A minibinder against an ArnR1-like winged helix-turn-helix protein

Let us begin with the starting design, a helical minibinder of 92 residues that sat with its first two helices against the target. That target was an ArnR1-like winged helix-turn-helix domain-containing protein from Nitrosopumilus sp. All the structures and outcomes here were computed, and none was checked by experiment.

The target sequence was: MANPSFERKGVVKIADNLLIKLFEETKGDECESIKIDDIYSRSIISSNSKDETGLKNNVIQHLNELGDITINPKRTEISITPEGISHYKILKRIREEVK

The starting binder was: MNEKKKRFFKRVGQILSLVLEQETDPDKIIKKVADAAESMLEDYPSLSPEEKEEIRKLTKILLERVAEMLKQAPEEDHKDKAEDLVEDFIKQ

In silico complex, binder last:
Amino acid sequence: MANPSFERKGVVKIADNLLIKLFEETKGDECESIKIDDIYSRSIISSNSKDETGLKNNVIQHLNELGDITINPKRTEISITPEGISHYKILKRIREEVK
Amino acid sequence: MNEKKKRFFKRVGQILSLVLEQETDPDKIIKKVADAAESMLEDYPSLSPEEKEEIRKLTKILLERVAEMLKQAPEEDHKDKAEDLVEDFIKQ
Repeated sequence: MANPSFERKGVVKIADNLLIKLFEETKGDECESIKIDDIYSRSIISSNSKDETGLKNNVIQHLNELGDITINPKRTEISITPEGISHYKILKRIREEVK
Repeated sequence: MNEKKKRFFKRVGQILSLVLEQETDPDKIIKKVADAAESMLEDYPSLSPEEKEEIRKLTKILLERVAEMLKQAPEEDHKDKAEDLVEDFIKQ
């Protein structure tokens, strides 16, 4: 099972989807926060592995390290940052232009 | 390199990796990444004009190195070599 490269690719893909959903649900409002568990479940398609908690944490950490999100002190909610909004716009542009 | 620059170039690296999944023409790859980098830089009002100009110069240097790699390396190596180039660039 252990292809770490395959798992990292899944983290980045889920993270991109989550950023897009975060923008859409907050309408780009940096003050709006969404519960992590709620938005994460809407950002995955069907990957229900036993290591789901670790995958979720890796996705959130990836976005946090890029500066795309702000995590509240209790680590239960996230909000989008100005950098995340800029990143979202580029992701949407690239995805919409490729066929 | 400070944390804001590191984060900016980490994003550029992620964009480059995404474009490499979808484009094979080096000129198109470089143009798309350059346009995306400039768009993100213009949306950064917290950076001074001097900081933005420094980032533009660094971005040009990075993309020149990426363009050279795209011409010399086989396509199957492009993502891995691009990742290495960005990582090395951030460390300098």

On binder helix 1, Arg7, Arg11 and Gln14 gathered around the target's Leu66, and Arg11 formed a salt bridge with target Asp68. Further along, Ile15, Leu18 and Gln22 met the target's Ile90, Ile94 and Val98, respectively. From binder helix 2, Ala36 rested on target Ile90 and Asp43 hydrogen bonded to target Ser86, while Tyr44, in the following loop, lay against target Glu83. Each variant was built on the best design so far and compared with it, and I will call that design the baseline.

The first mutation was M40A, in helix 2, where the methionine only grazed the target's Ser86 and Ile90. It was predicted to be highly detrimental to binding. No reliable bound arrangement emerged, so there were no new contacts to read. Perhaps the long side chain supported the binder's own packing, since its light touch on the target hardly explained so large a loss.

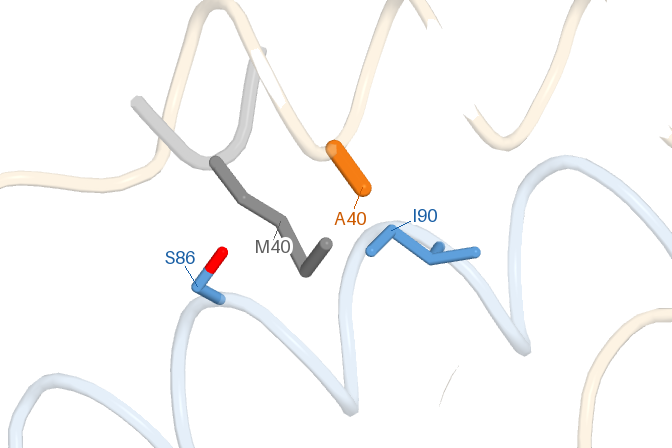
M40A is shown with the old side chain in gray, the new one in orange, and target Ser86 and Ile90 in blue. Here and below, any dashes link polar atoms that lie close in one sampled model; the text counts only contacts that most of the models share.

One turn earlier, A36I replaced the alanine that rested on target Ile90. Predicted affinity fell sharply, and again the binder could not be placed with confidence. Isoleucine branches right beside the backbone, and that shape may have fitted poorly at this spot.

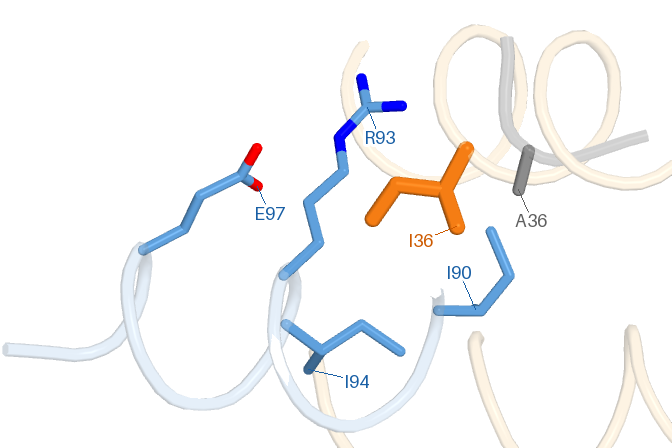
A36I is shown with target Ile90, Arg93, Ile94 and Glu97.

On helix 1, L18I changed the leucine that leaned on target Ile94. This variant was predicted to bind about as well as the baseline, and it was not kept. The isoleucine made glancing contact with target Asp16, Leu91 and Ile94, which suggested that another aliphatic side chain of the same size could serve here.

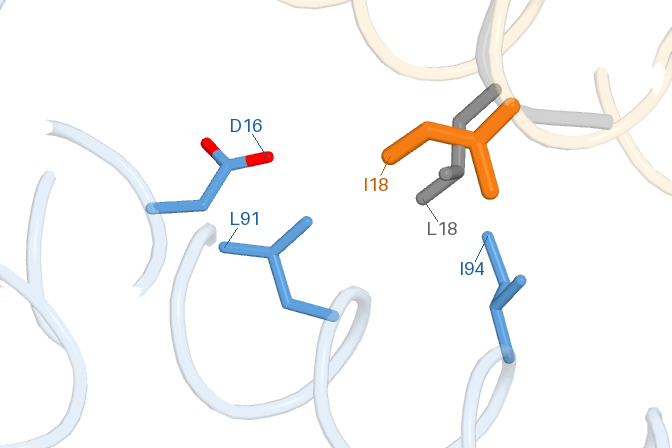
L18I is shown with target Asp16, Leu91 and Ile94.

Next came Q14Y, at a helix 1 glutamine lying against the target's His62 and Leu66. The mutation was predicted to harm binding severely, and it left no trustworthy model of the complex. One possibility was that a large, rigid ring could not settle where the slimmer, flexible glutamine had been.

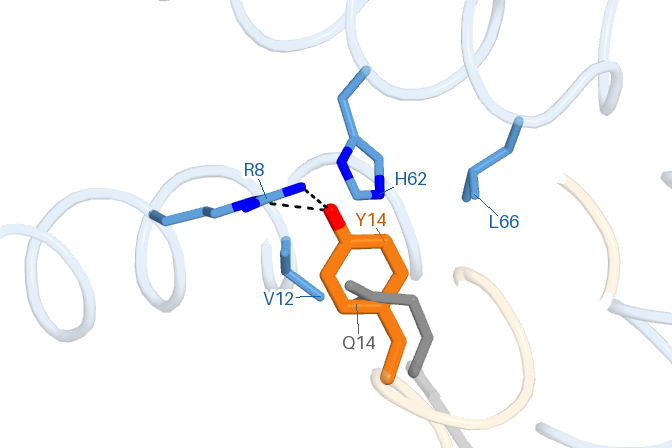
Q14Y is shown with target Arg8, Val12, His62 and Leu66.

A36F returned to the helix 2 alanine beside target Ile90. Predicted affinity went up, and this variant became the baseline. The ring kept the contact with Ile90 and extended across target Arg93, Ile94 and Glu97. Elsewhere, binder Ile15 reached target Ile94, binder Ser39 hydrogen bonded to target Arg93, and binder Pro45 met target Pro82. Compare this with isoleucine, which is also hydrophobic. Phenylalanine carries its bulk farther from the backbone, as a flat face, and that probably let it lie along the target helix.

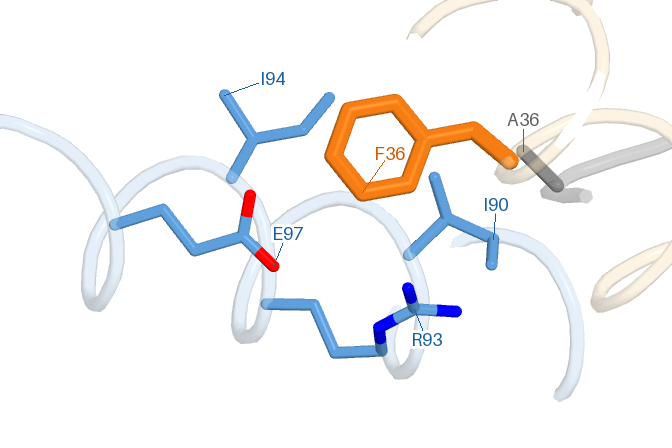
A36F is shown with target Ile90, Arg93, Ile94 and Glu97.

With Phe36 in place, R7H changed an arginine early in helix 1 that lay against target Leu66. The result was a weaker predicted binder than the baseline. Histidine still touched Leu66 and added a hydrogen bond to the backbone of target Glu65. That apparently did not make up for losing arginine's reach and positive charge near the target's acidic Asp68 and Glu83.

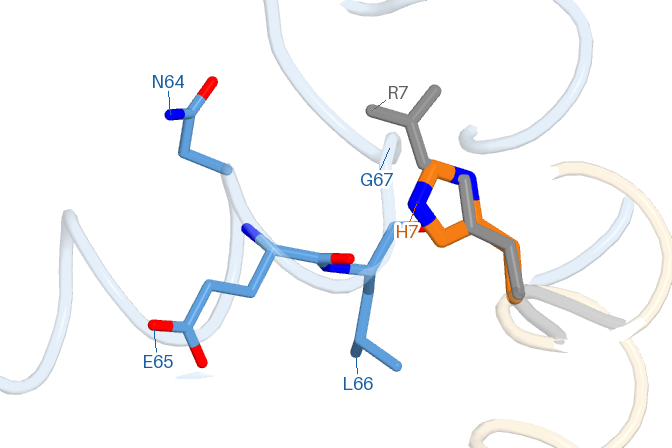
R7H is shown with target Asn64, Glu65, Leu66 and Gly67.

At the other end of that helix, Q22E altered a glutamine that just brushed target Ile94 and Val98. The mutation was predicted to benefit binding, and it joined A36F in the baseline. The glutamate sat more closely against Val98. That contact did not explain why a negative charge should help, although an effect on the binder's own electrostatics was possible.

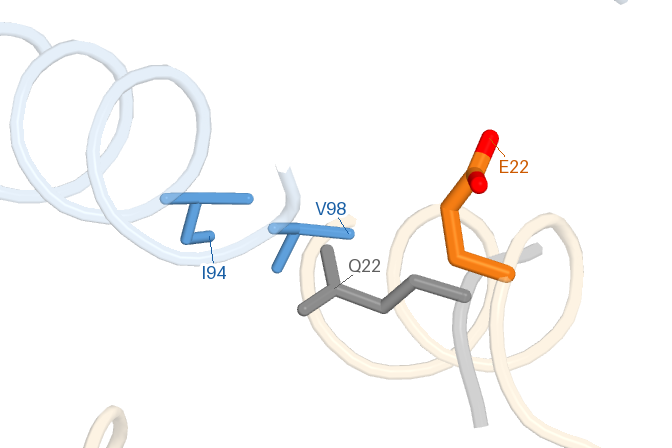
Q22E is shown with target Ile94 and Val98.

Over on helix 4, K79I replaced a lysine that stood near another positive charge, the target's Lys9. Predicted affinity stayed about the same, so the baseline kept its lysine. The isoleucine only skimmed Lys9. Presumably the repulsion had cost little, as can happen when flexible charged groups can turn toward water.

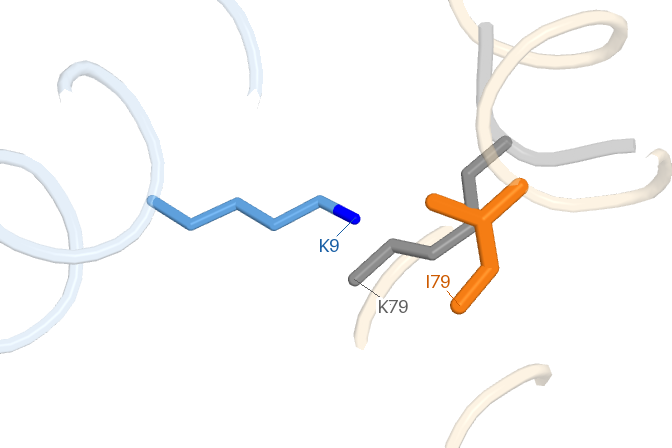
K79I is shown with target Lys9.

Q14S revisited the helix 1 glutamine at position 14, which in this baseline rested on target Val12. The variant was modelled as a weaker binder. Serine made only faint contact with target Val12, Asp16 and His87, and was probably too short to fill the space. Taken with the earlier tyrosine, this suggested a preference for a flexible side chain of medium length.

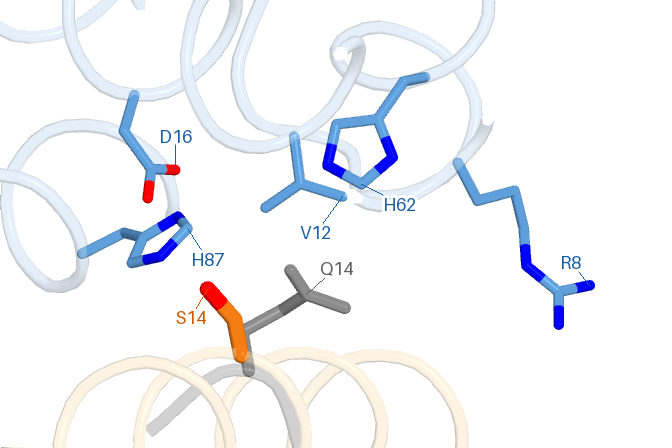
Q14S is shown with target Arg8, Val12, Asp16, His62 and His87.

E22L exchanged the recently acquired glutamate, which lay against target Val98. This mutation was predicted to be detrimental to binding. Leucine kept the Val98 contact, and binder Lys32 even gained a salt bridge with target Glu97, so the contacts did not account for the decline. Matching a hydrophobic neighbor was apparently not what mattered most here.

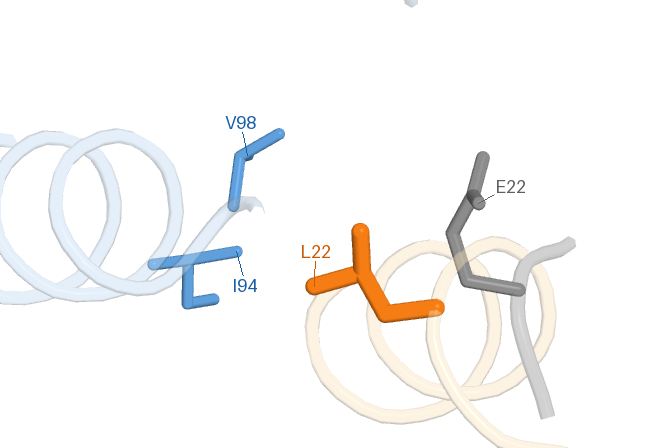
E22L is shown with target Ile94 and Val98.

In the loop after helix 2, Y44E replaced the tyrosine that covered target Glu83 and Ser86. Predicted affinity went down. The new glutamate still touched Glu83, bringing negative charges together. Binder Met40 gained contact with target Ser86, but the salt bridges from binder Arg7 to target Glu83 and from binder Arg11 to target Asp68 disappeared, as did the contact of binder Lys10 with target Leu66. Repulsion in the loop may thus have unsettled helix 1 as well.

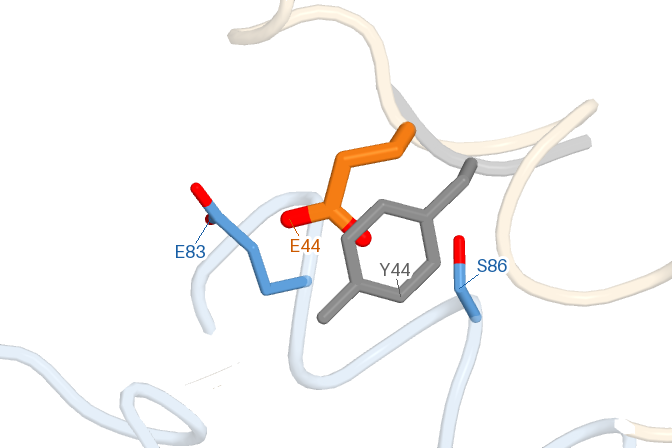
Y44E is shown with target Glu83 and Ser86.

F36S changed the helix 2 ring that by now spanned target Ile90, Arg93, Ile94, Glu97 and Val98. This variant was a far weaker predicted binder than the baseline. Serine reached only Ile90. In addition, binder Met40 came away from that residue, and binder Arg7 and Arg11 both lost their salt bridges to target Glu83. The ring seemed both to cover hydrophobic surface and to steady more distant parts of the interface.

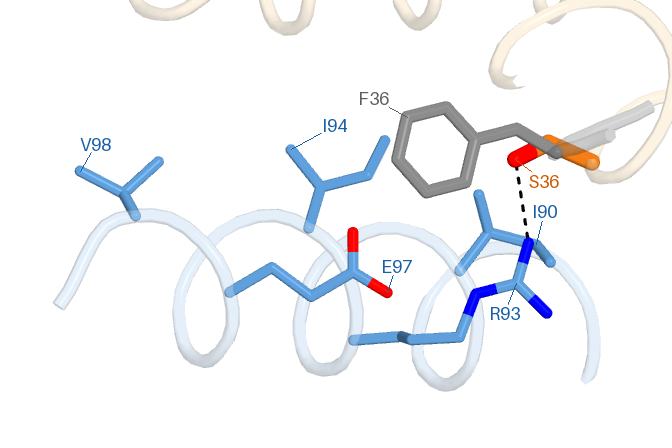
F36S is shown with target Ile90, Arg93, Ile94, Glu97 and Val98.

Then came R11L, in helix 1. The arginine hydrogen bonded to the backbone of target Leu66, lay against that residue and target Glu83 and His87, and formed salt bridges with target Asp68 and Glu83. The mutation was predicted to be very damaging to binding. Leucine still touched Leu66 and His87, but it could supply none of the polar interactions, which were likely the larger part of what arginine contributed.

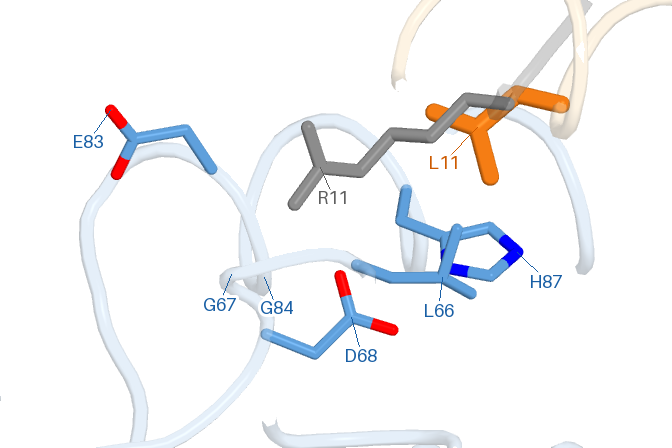
R11L is shown with target Leu66, Gly67, Asp68, Glu83, Gly84 and His87.

L18H went back to the helix 1 leucine on target Ile94. Predicted affinity dropped steeply. Histidine kept that contact and made a hydrogen bond to target Asp16, while binder Arg7 picked up target Gly67. However, binder Arg7 and Arg11 no longer formed salt bridges with target Glu83. Since isoleucine had been tolerated, a polar ring probably suited this hydrophobic site poorly and may have shifted the helix.

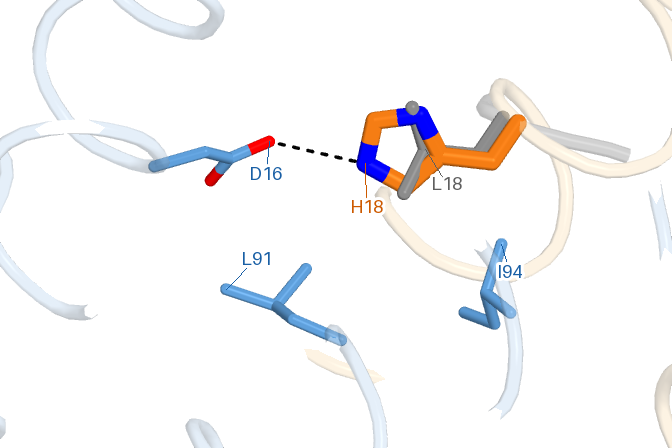
L18H is shown with target Asp16, Leu91 and Ile94.

P45K replaced the loop proline that nestled against target Pro82 and Glu83. The variant was predicted to bind much more weakly than the baseline, and its position on the target could not be determined reliably. You might have expected a lysine to pair with Glu83, but proline restricts the backbone, and the loop may have depended on that to hold its shape.

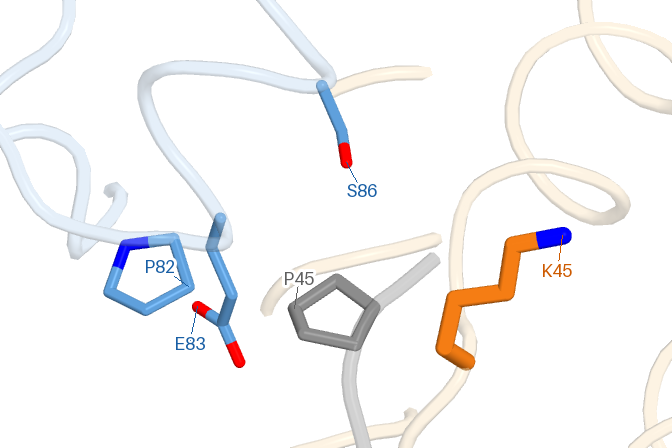
P45K is shown laid onto the earlier design's pose, with target Pro82, Glu83 and Ser86.

E22F put an aromatic ring in place of the helix 1 glutamate next to target Val98. It was predicted to weaken binding. The ring touched target Ile94 and Val98, binder Lys32 paired with target Glu97, and binder Met40 met target Ser86. Meanwhile, binder Arg11 lost its close packing with target Glu83, and binder Phe36 lost contact with target Glu97. Because leucine had also fallen short, the simplest inference was that glutamate offered something these hydrophobic side chains lacked.

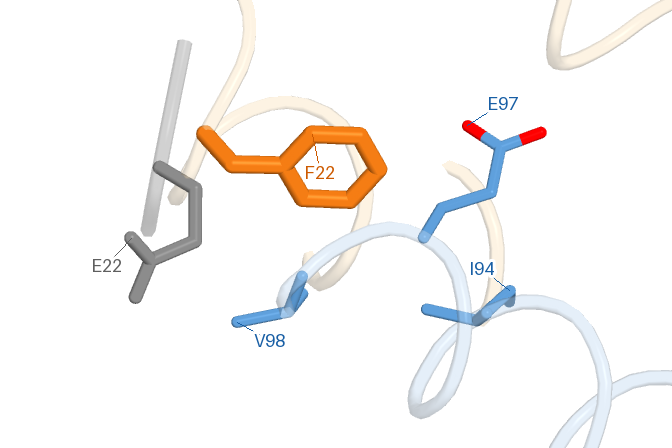
E22F is shown with target Ile94, Glu97 and Val98.

The best design overall was therefore A36F/Q22E. It was predicted to bind far better than the starting design, and its interface was modelled with confidence.

Its sequence was: MNEKKKRFFKRVGQILSLVLEEETDPDKIIKKVADFAESMLEDYPSLSPEEKEEIRKLTKILLERVAEMLKQAPEEDHKDKAEDLVEDFIKQ

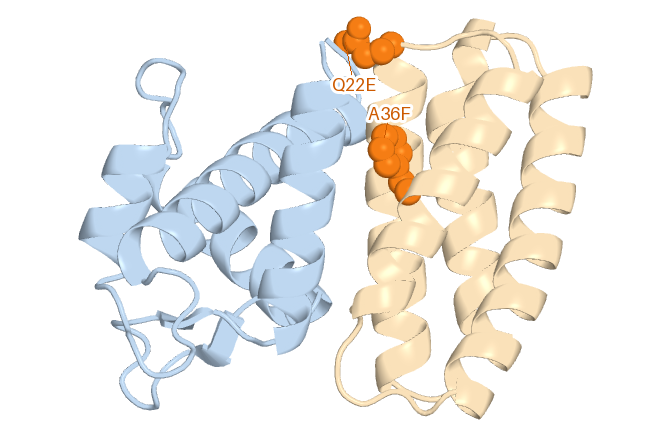
The whole final complex is shown with the target in pale blue, the binder in pale orange, and the A36F/Q22E side chains as orange spheres.

So what did this target want from a binder? First, the predictions favored covering its hydrophobic strip of Ile90, Ile94 and Val98. On the binder, that meant phenylalanine at position 36, supported by Ile15, Met40, and leucine or isoleucine at 18. At the end of the strip, binder position 22 did best with glutamate, for reasons the contacts left open.

Second, they favored long, positive side chains facing the target's Asp68 and Glu83, namely the binder's Arg11 and, to a lesser degree, Arg7. Around those, they favored keeping glutamine at binder position 14, and Tyr44 and Pro45 in the binder's loop.

The binder changes that the predictions argued against were a small or beta-branched residue at 36, a shortened side chain at 14 or 40, a bulky ring at 14, a polar ring at 18, a hydrophobic residue at 22, an acid at 44, lysine in place of the loop proline, and the loss of either arginine. Several variants gained a hydrogen bond or salt bridge and still lost predicted affinity, so a new contact had to be judged by what happened to the whole interface.